The target is the cell division protein ZapA from Fibrobacter. The site is a long helical stretch near its C-terminus, where aromatic and aliphatic side chains sit among charged ones.

Target sequence: MAEIAPLRSVSVSVAQEHIQIRTDLPDAELKEIGDFIDQRFERSAKFQMDNRKRLALLSVELTSEIFELRKQLRRAKAYYEQMEKDLKNLNLLLDEGMERSNRNEEL

Starting binder, a 70-residue minibinder built around two helices: MSLEELRRLDKLQERIYLEFREFAGPNAPLIKRLIESGDVSKEEYEELRKEVISEAYEIIREFKDLMQEA

Here is the predicted structure of the unmutated complex.
Amino acid sequence: MAEIAPLRSVSVSVAQEHIQIRTDLPDAELKEIGDFIDQRFERSAKFQMDNRKRLALLSVELTSEIFELRKQLRRAKAYYEQMEKDLKNLNLLLDEGMERSNRNEEL
Amino acid sequence: MSLEELRRLDKLQERIYLEFREFAGPNAPLIKRLIESGDVSKEEYEELRKEVISEAYEIIREFKDLMQEA
């Protein structure tokens, strides 16, 4: 099962290759992706490597960054959930403190 | 975004979380003193509570904004 229509076939030039892809991304996003890949690909131009090895290196680097981003998002989500829980507990404690203050003024 | 930038973002997120917890977490000394204060009037307590809650929401808003920038 896969992708939701509408998909279109788009020709893309990236990392000195011309490829045809099926995508639903807007042209502006495709350009941004291609520019990002090209910028990263050029970092290895100064090393005397064939383009296939340069693409393999780039793929490893991008995958590593994706894994680190996933890890960071999970950690950030855990922080946010704990902050919400602490805030809920804080409200409960402050409600109890208000009730004690009311009782101290009763008589 | 580079790995260095991701590490900086991770440290910033942790710092905001730790600041929030020092302020509003279960062992926060300021909040405990506020809850345990018996010498303030009900009106004074209400104003202090409002200030504490407002500041807590401000810190949470800062964290939420940071997550959306990532």

All structures and binding effects here are computed, not measured. Each step mutates the template, meaning the best binder so far, so mutated residues are always the binder's.

Step 1, Tyr17→Gln with Arg49→Lys, is predicted to be strongly affinity-lowering. No reliable pose emerges. Tyr17 rested on the target's Tyr79, Gln82 and Met83, while Arg49 lay against its Leu94 and paired with its Asp95. Glutamine gives up the ring, and lysine keeps the charge with less reach; either could matter.

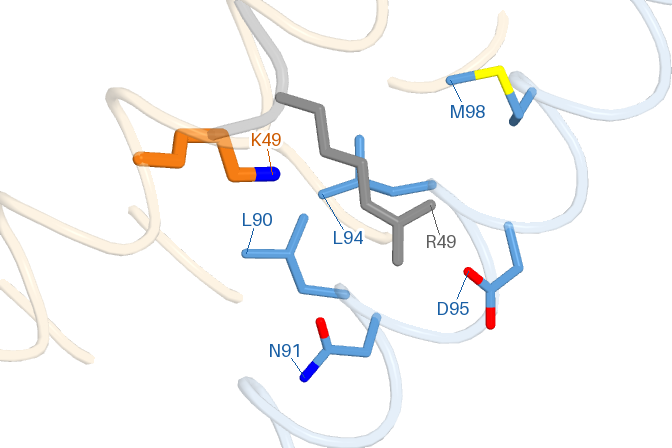
Arg49→Lys overlaid on the earlier pose near target Leu94 and Asp95, with the old side chain gray, the new one orange and target residues blue. Dashes in these pictures mark polar contacts in a single prediction; the discussion ignores those that don't recur across predictions.

In step 2, the Leu34→Ala, Tyr45→Phe variant loses heavily on predicted affinity, and its placement is uncertain. Leu34 only grazed the target's Leu94, but Tyr45 hydrogen-bonded to that residue's backbone. Losing the hydroxyl may hurt, as may shrinking a leucine that could support the fold.

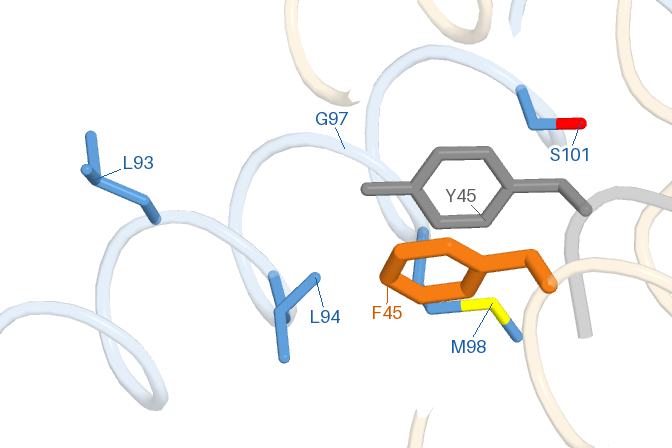
Tyr45→Phe beside target Leu94, Gly97 and Met98.

Introduced in step 3, Ala24→Glu and Ala56→Arg badly compromise modelled affinity, leaving no dependable pose. The alanines sat at the fringes of the target's Leu90 and Leu87, respectively, where long charged side chains probably fit poorly.

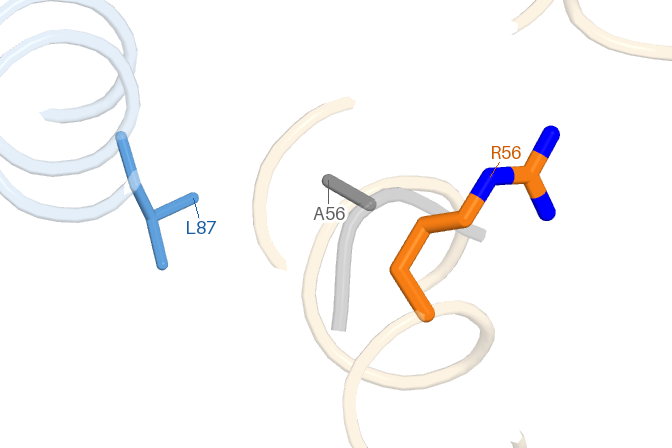
Ala56→Arg overlaid on the earlier pose by target Leu87.

Step 4, Ala24→Asp with Pro26→Ser, is also predicted to lower affinity sharply. The complex cannot be modelled with confidence. Pro26 had no stable target contact but may shape the binder, and Asp24 again puts an acid where alanine neighboured the target's Leu90.

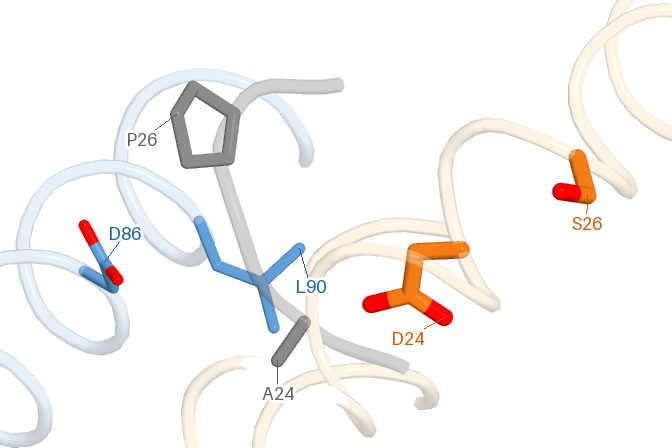
Ala24→Asp and Pro26→Ser overlaid on the earlier pose, with target Asp86 and Leu90.

In step 5, the Leu6→Ser, Gln13→Leu variant wins on predicted affinity and becomes the template. Position 6 trades packing on the target's Leu69 for a hydrogen bond to its Gln72, and binder Leu3 now covers Leu69. Leu13, like the glutamine, makes only glancing contact. Binder Arg7 and Arg21 gain salt bridges to target Glu68 and Asp86, respectively. The added polar pairing may help, though neither mutation can take sole credit.

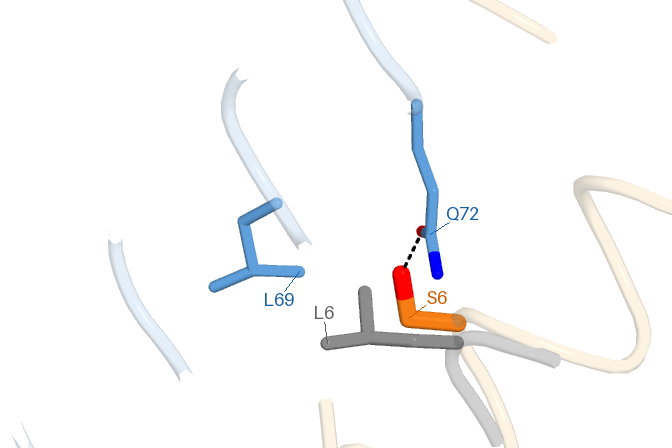
Leu6→Ser by target Leu69 and Gln72, with the old binder overlaid on the new pose.

Step 6 brings Ile35→Asn, Ser41→Met and Arg49→Glu, and expected affinity is severely compromised. Asn35 loses isoleucine's hold on the target's Leu93 and Leu94. Glu49 still meets Leu94, but arginine's bonds to target Asn91 and Asp95 are gone. Position 41 stays off the interface, so the other two mutations are the likelier causes.

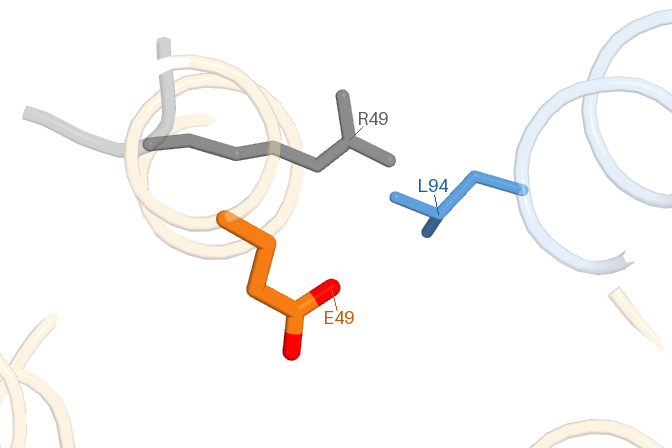
Arg49→Glu by target Leu94, with the old binder overlaid on the new pose.

Step 7, Phe20→Met with Arg49→Leu and Tyr57→Val, is predicted to be strongly affinity-lowering and yields no convincing pose. Phe20 covered the target's Met83 and Asp86, and Tyr57 its Leu87. Both rings go, and leucine cannot supply the polar bonds of Arg49.

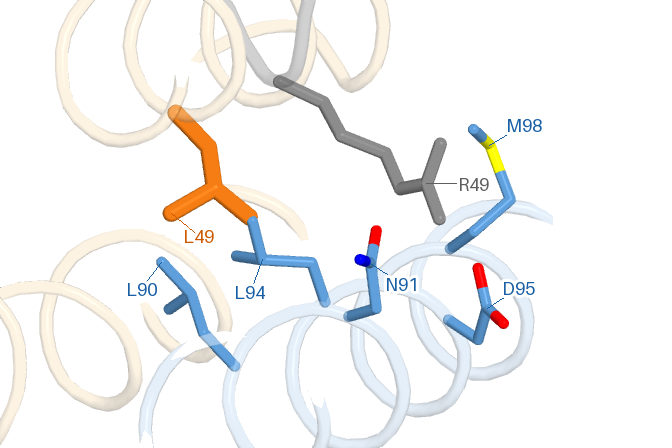
Arg49→Leu overlaid on the earlier pose near target Asn91, Leu94 and Asp95.

In step 8, the Leu3→Met, Leu12→Arg, Tyr17→Phe variant beats the template on predicted affinity, and all three mutations carry forward. Flexible Met3 adds the target's Glu68 to the existing contacts with Glu65 and Leu69. Phe17 keeps tyrosine's partners, suggesting the hydroxyl is dispensable, and position 12 remains off the interface. Binder Ile31 shifts from target Leu90 to Leu93 and Leu94, while the Arg21 salt bridge and Tyr45 hydrogen bond disappear. These mixed changes identify no single cause.

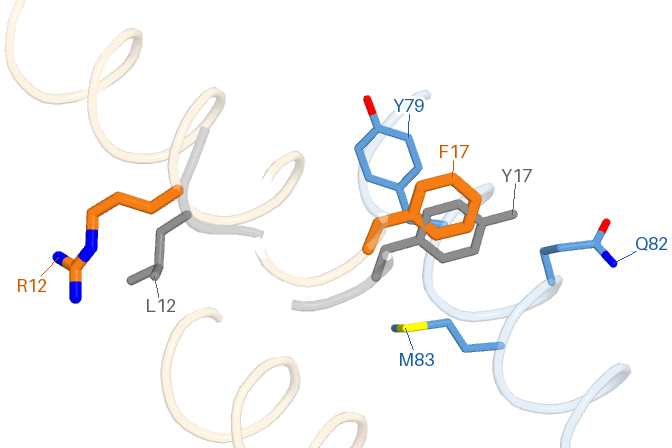
Tyr17→Phe and Leu12→Arg, with target Tyr79, Gln82 and Met83.

Introduced in step 9, Arg7→Asn, Phe17→Val and Ile60→Trp greatly reduce modelled affinity, with no trustworthy pose. Asparagine cannot form the salt bridge to target Glu68, and valine is much smaller than the ring it replaces. Tryptophan may crowd the target's Tyr80, Met83, Glu84 and Leu87, where isoleucine sat.

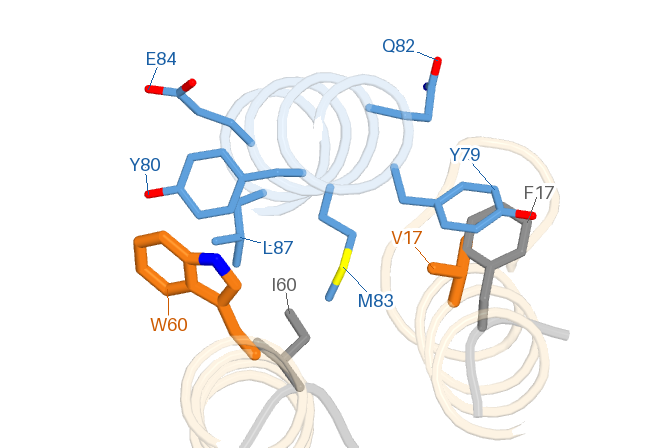
Ile60→Trp and Phe17→Val by target Tyr79, Tyr80, Met83 and Leu87.

Step 10, Ile31→Glu with Arg49→Val, is predicted to weaken binding drastically. The pose is unresolved. A charge replaces the isoleucine that lay on the target's Leu93 and Leu94, and valine cannot bond to its Asn91 or Asp95. Both look like poor chemical matches.

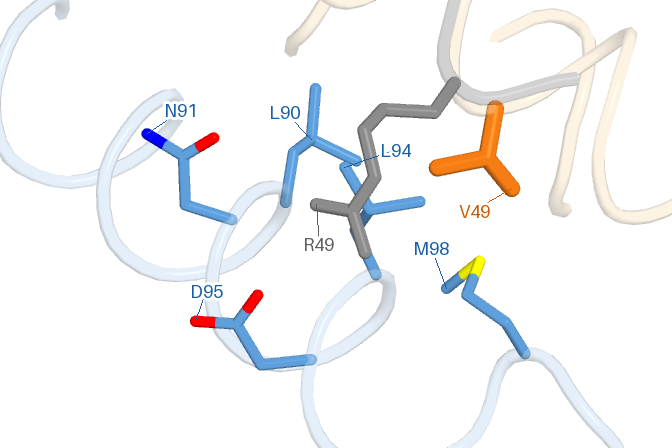
Arg49→Val near target Asn91, Leu94 and Asp95.

In step 11, the Glu14→Lys, Ala70→Met variant roughly ties on predicted affinity, and the template stays. Lys14 rests on the target's Tyr79 as glutamate did, so that contact may depend more on the carbon chain than the charge. Met70 reaches target Gln72 without evident benefit.

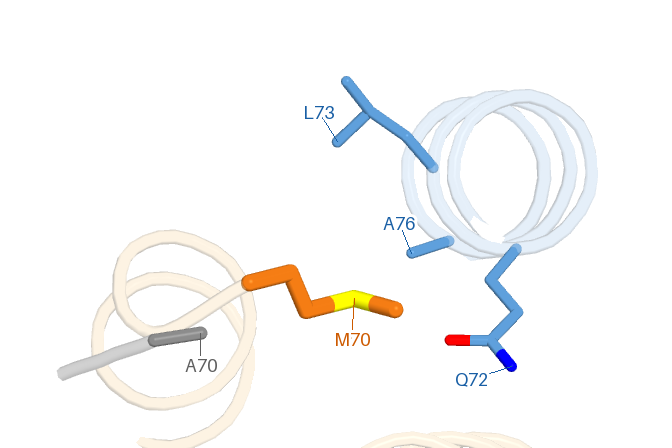
Ala70→Met by target Gln72, Leu73 and Ala76, with the old binder overlaid on the new pose.

Introduced in step 12, Lys42→Ala and Ile60→Phe roughly conserve expected affinity and are not kept. Ala42 gives up packing on the target's Met98 and a backbone hydrogen bond to its Ser101, instead touching Ser101 and Asn102. Phe60 retains all of isoleucine's partners, so a plain ring seems to fit.

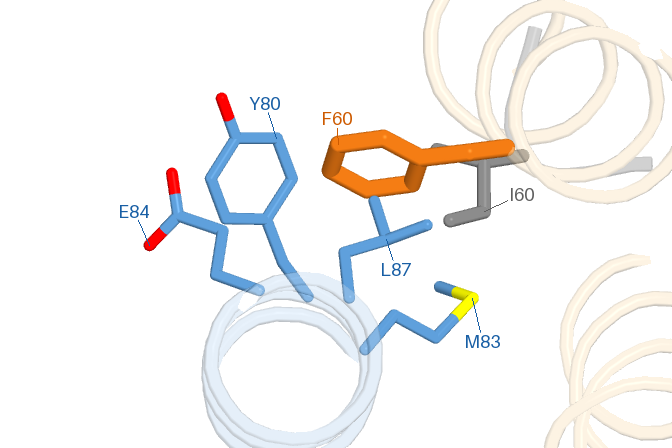
Ile60→Phe against target Tyr80, Met83, Glu84 and Leu87.

Step 13, Lys42→Pro with Ala56→Leu, is predicted to be affinity-lowering. Leu56 gains packing on the target's Leu87, but Pro42 leaves its Met98 for Ser101, Asn102 and Glu105, and binder residues 31, 32 and 35 each lose a contact. Proline lacks a backbone NH and restricts the chain, which may disturb this end of the binder.

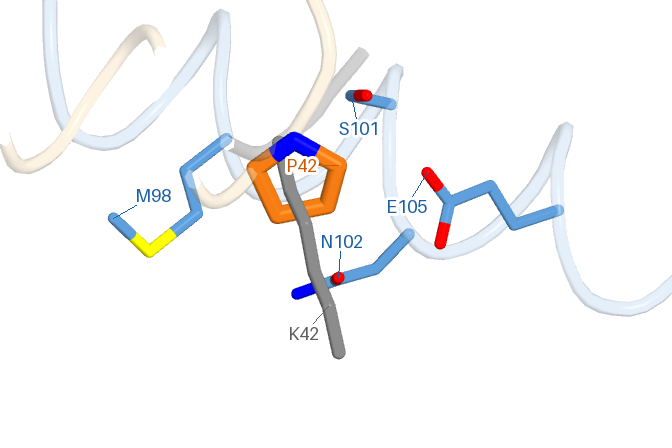
Lys42→Pro near target Met98, Ser101, Asn102 and Glu105.

In step 14, the Arg21→Glu, Ile60→Phe, Ala70→Met variant loses by a wide margin on predicted affinity. Phe60 and Met70 make the same contacts they made in variants that tied. That points to Glu21: arginine had no persistent contact in this template, but glutamate brings a like charge close to the target's Asp86.

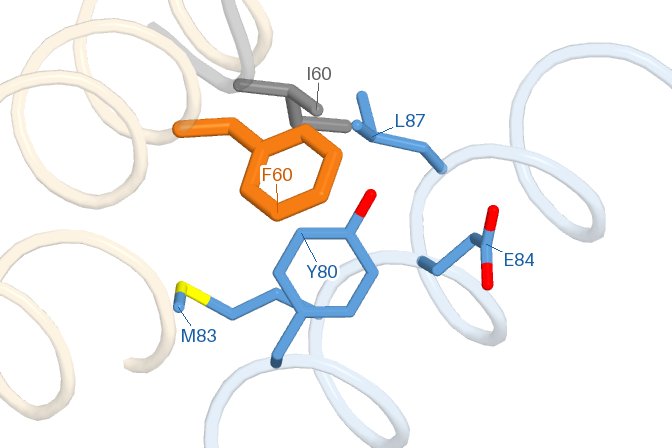
Ile60→Phe with target Tyr80, Met83, Glu84 and Leu87.

Step 15 introduces Arg21→Glu, Tyr45→Phe and Tyr57→Met, and modelled affinity is badly compromised. No clear pose is found. Tyr45 lay on the target's Gly97, Met98 and Ser101, while Tyr57 no longer had a steady partner. Repulsion from target Asp86 is again plausible, although Phe45 also appeared in an earlier large loss.

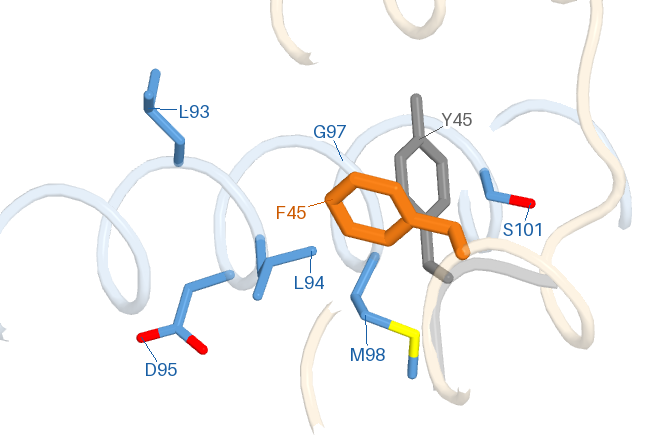
Tyr45→Phe overlaid on the earlier pose by target Gly97, Met98 and Ser101.

Step 16, Glu14→Asp with Phe17→Gly and Ala28→Val, is predicted to be strongly affinity-lowering. Asp14 gains a salt bridge to the target's Arg75 and a hydrogen bond to its Tyr79, and Val28 meets its Leu93. However, Gly17 hardly reaches Tyr79, and binder Met3 loses its contacts. Removing the ring and putting glycine in a helix probably outweighs the gains.

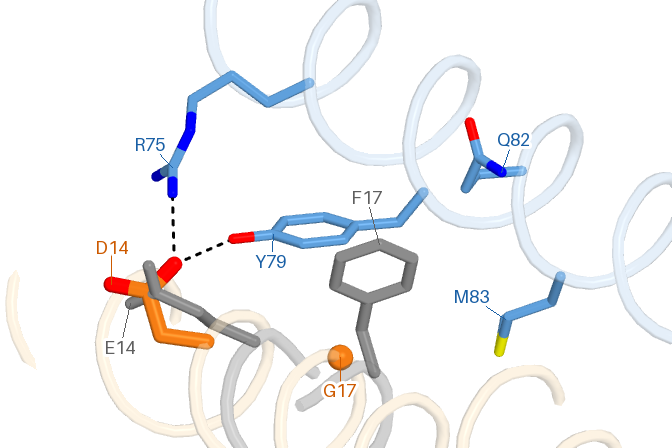
Phe17→Gly and Glu14→Asp by target Arg75, Tyr79, Gln82 and Met83.

In step 17, the Ile60→Tyr, Phe63→Leu variant falls far behind on predicted affinity and has no credible pose. Phe63 spanned the target's Ala76, Tyr79, Tyr80 and Met83, which leucine may cover less well. Since Phe60 was tolerated, the smaller residue at 63 or the added hydroxyl at 60 seems likelier to blame than the ring at 60.

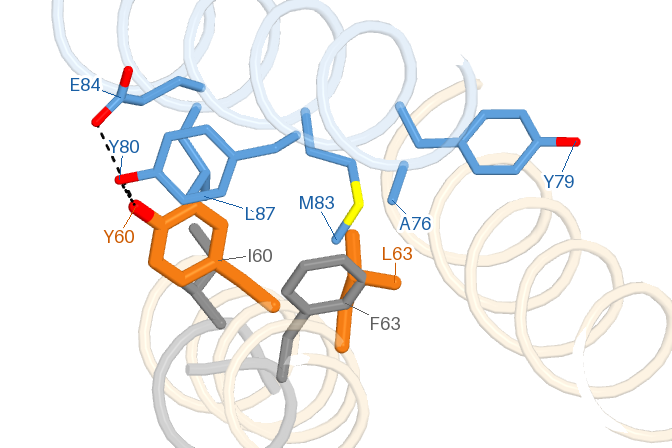
Ile60→Tyr and Phe63→Leu by target Ala76, Tyr79, Tyr80, Met83 and Leu87.

Introduced in step 18, Asp10→Ser and Phe17→Ala compromise expected affinity. Ser10 still touches the target's Gln72 but loses the salt bridge to its Arg75, and Ala17 keeps only target Tyr79. The Arg21 salt bridge and Tyr45 hydrogen bond return, apparently without compensating.

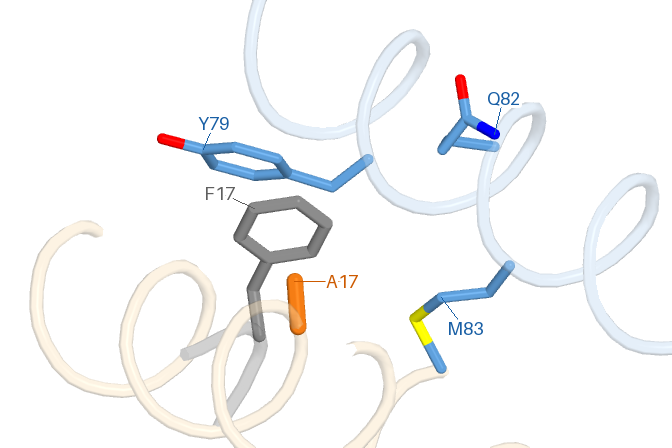
Phe17→Ala beside target Tyr79, Gln82 and Met83.

Step 19, Phe17→Met with Lys42→Pro, is predicted to lower affinity greatly. Met17 holds the target's Tyr79 and Met83 but not its Gln82, while Pro42 meets its Asn102 and Glu105 instead of Met98 and Ser101. Both changes echo earlier losses, but the contacts do not explain the size of this one.

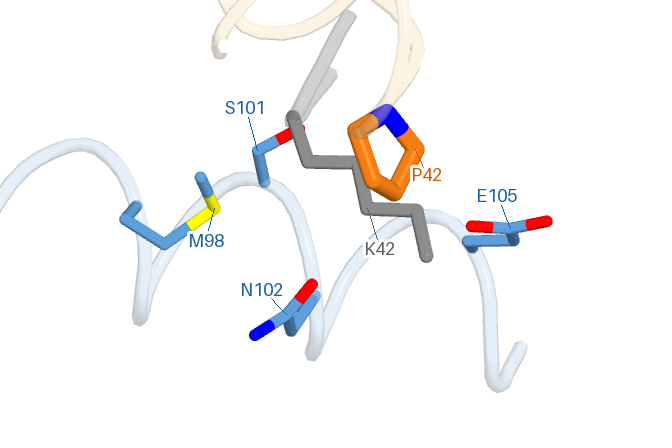
Lys42→Pro with target Met98, Ser101, Asn102 and Glu105.

The best design is the step 8 template, carrying Leu3→Met, Leu6→Ser, Leu12→Arg, Gln13→Leu and Tyr17→Phe. It is predicted to bind far better than the starting binder, with a confidently modelled interface.

Final sequence: MSMEESRRLDKRLERIFLEFREFAGPNAPLIKRLIESGDVSKEEYEELRKEVISEAYEIIREFKDLMQEA

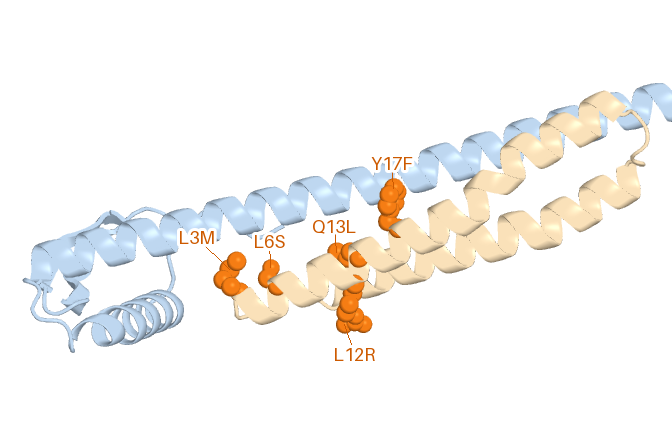
The final complex, with the target pale blue, the binder pale orange and side chains that differ from the start as orange spheres.

The predictions favor a long hydrophobic face with matched charges along its edges, though the mutations always came in groups, so each preference is an inference. Around the target's Tyr79, Tyr80 and Met83, the binder does best with phenylalanines at 17, 20 and 63, and isoleucine or phenylalanine at 60. Its isoleucines at 31, 35 and 53 cover the target's leucines from 87 to 94, with Tyr45 lying on target Gly97 and Met98.

For the polar edges, the models favor Arg49 against target Asn91 and Asp95, Asp10 against target Arg75, and Arg7 against target Glu68. Binder Met3 and Ser6 suit the neighbourhood of target Leu69 and Gln72, while positions 14 and 70 look permissive. The predictions argue against a non-aromatic residue at 17, replacing Arg49, an acid at 21, proline at 42, and charges at 24, 31 or 56 beside the target's leucines.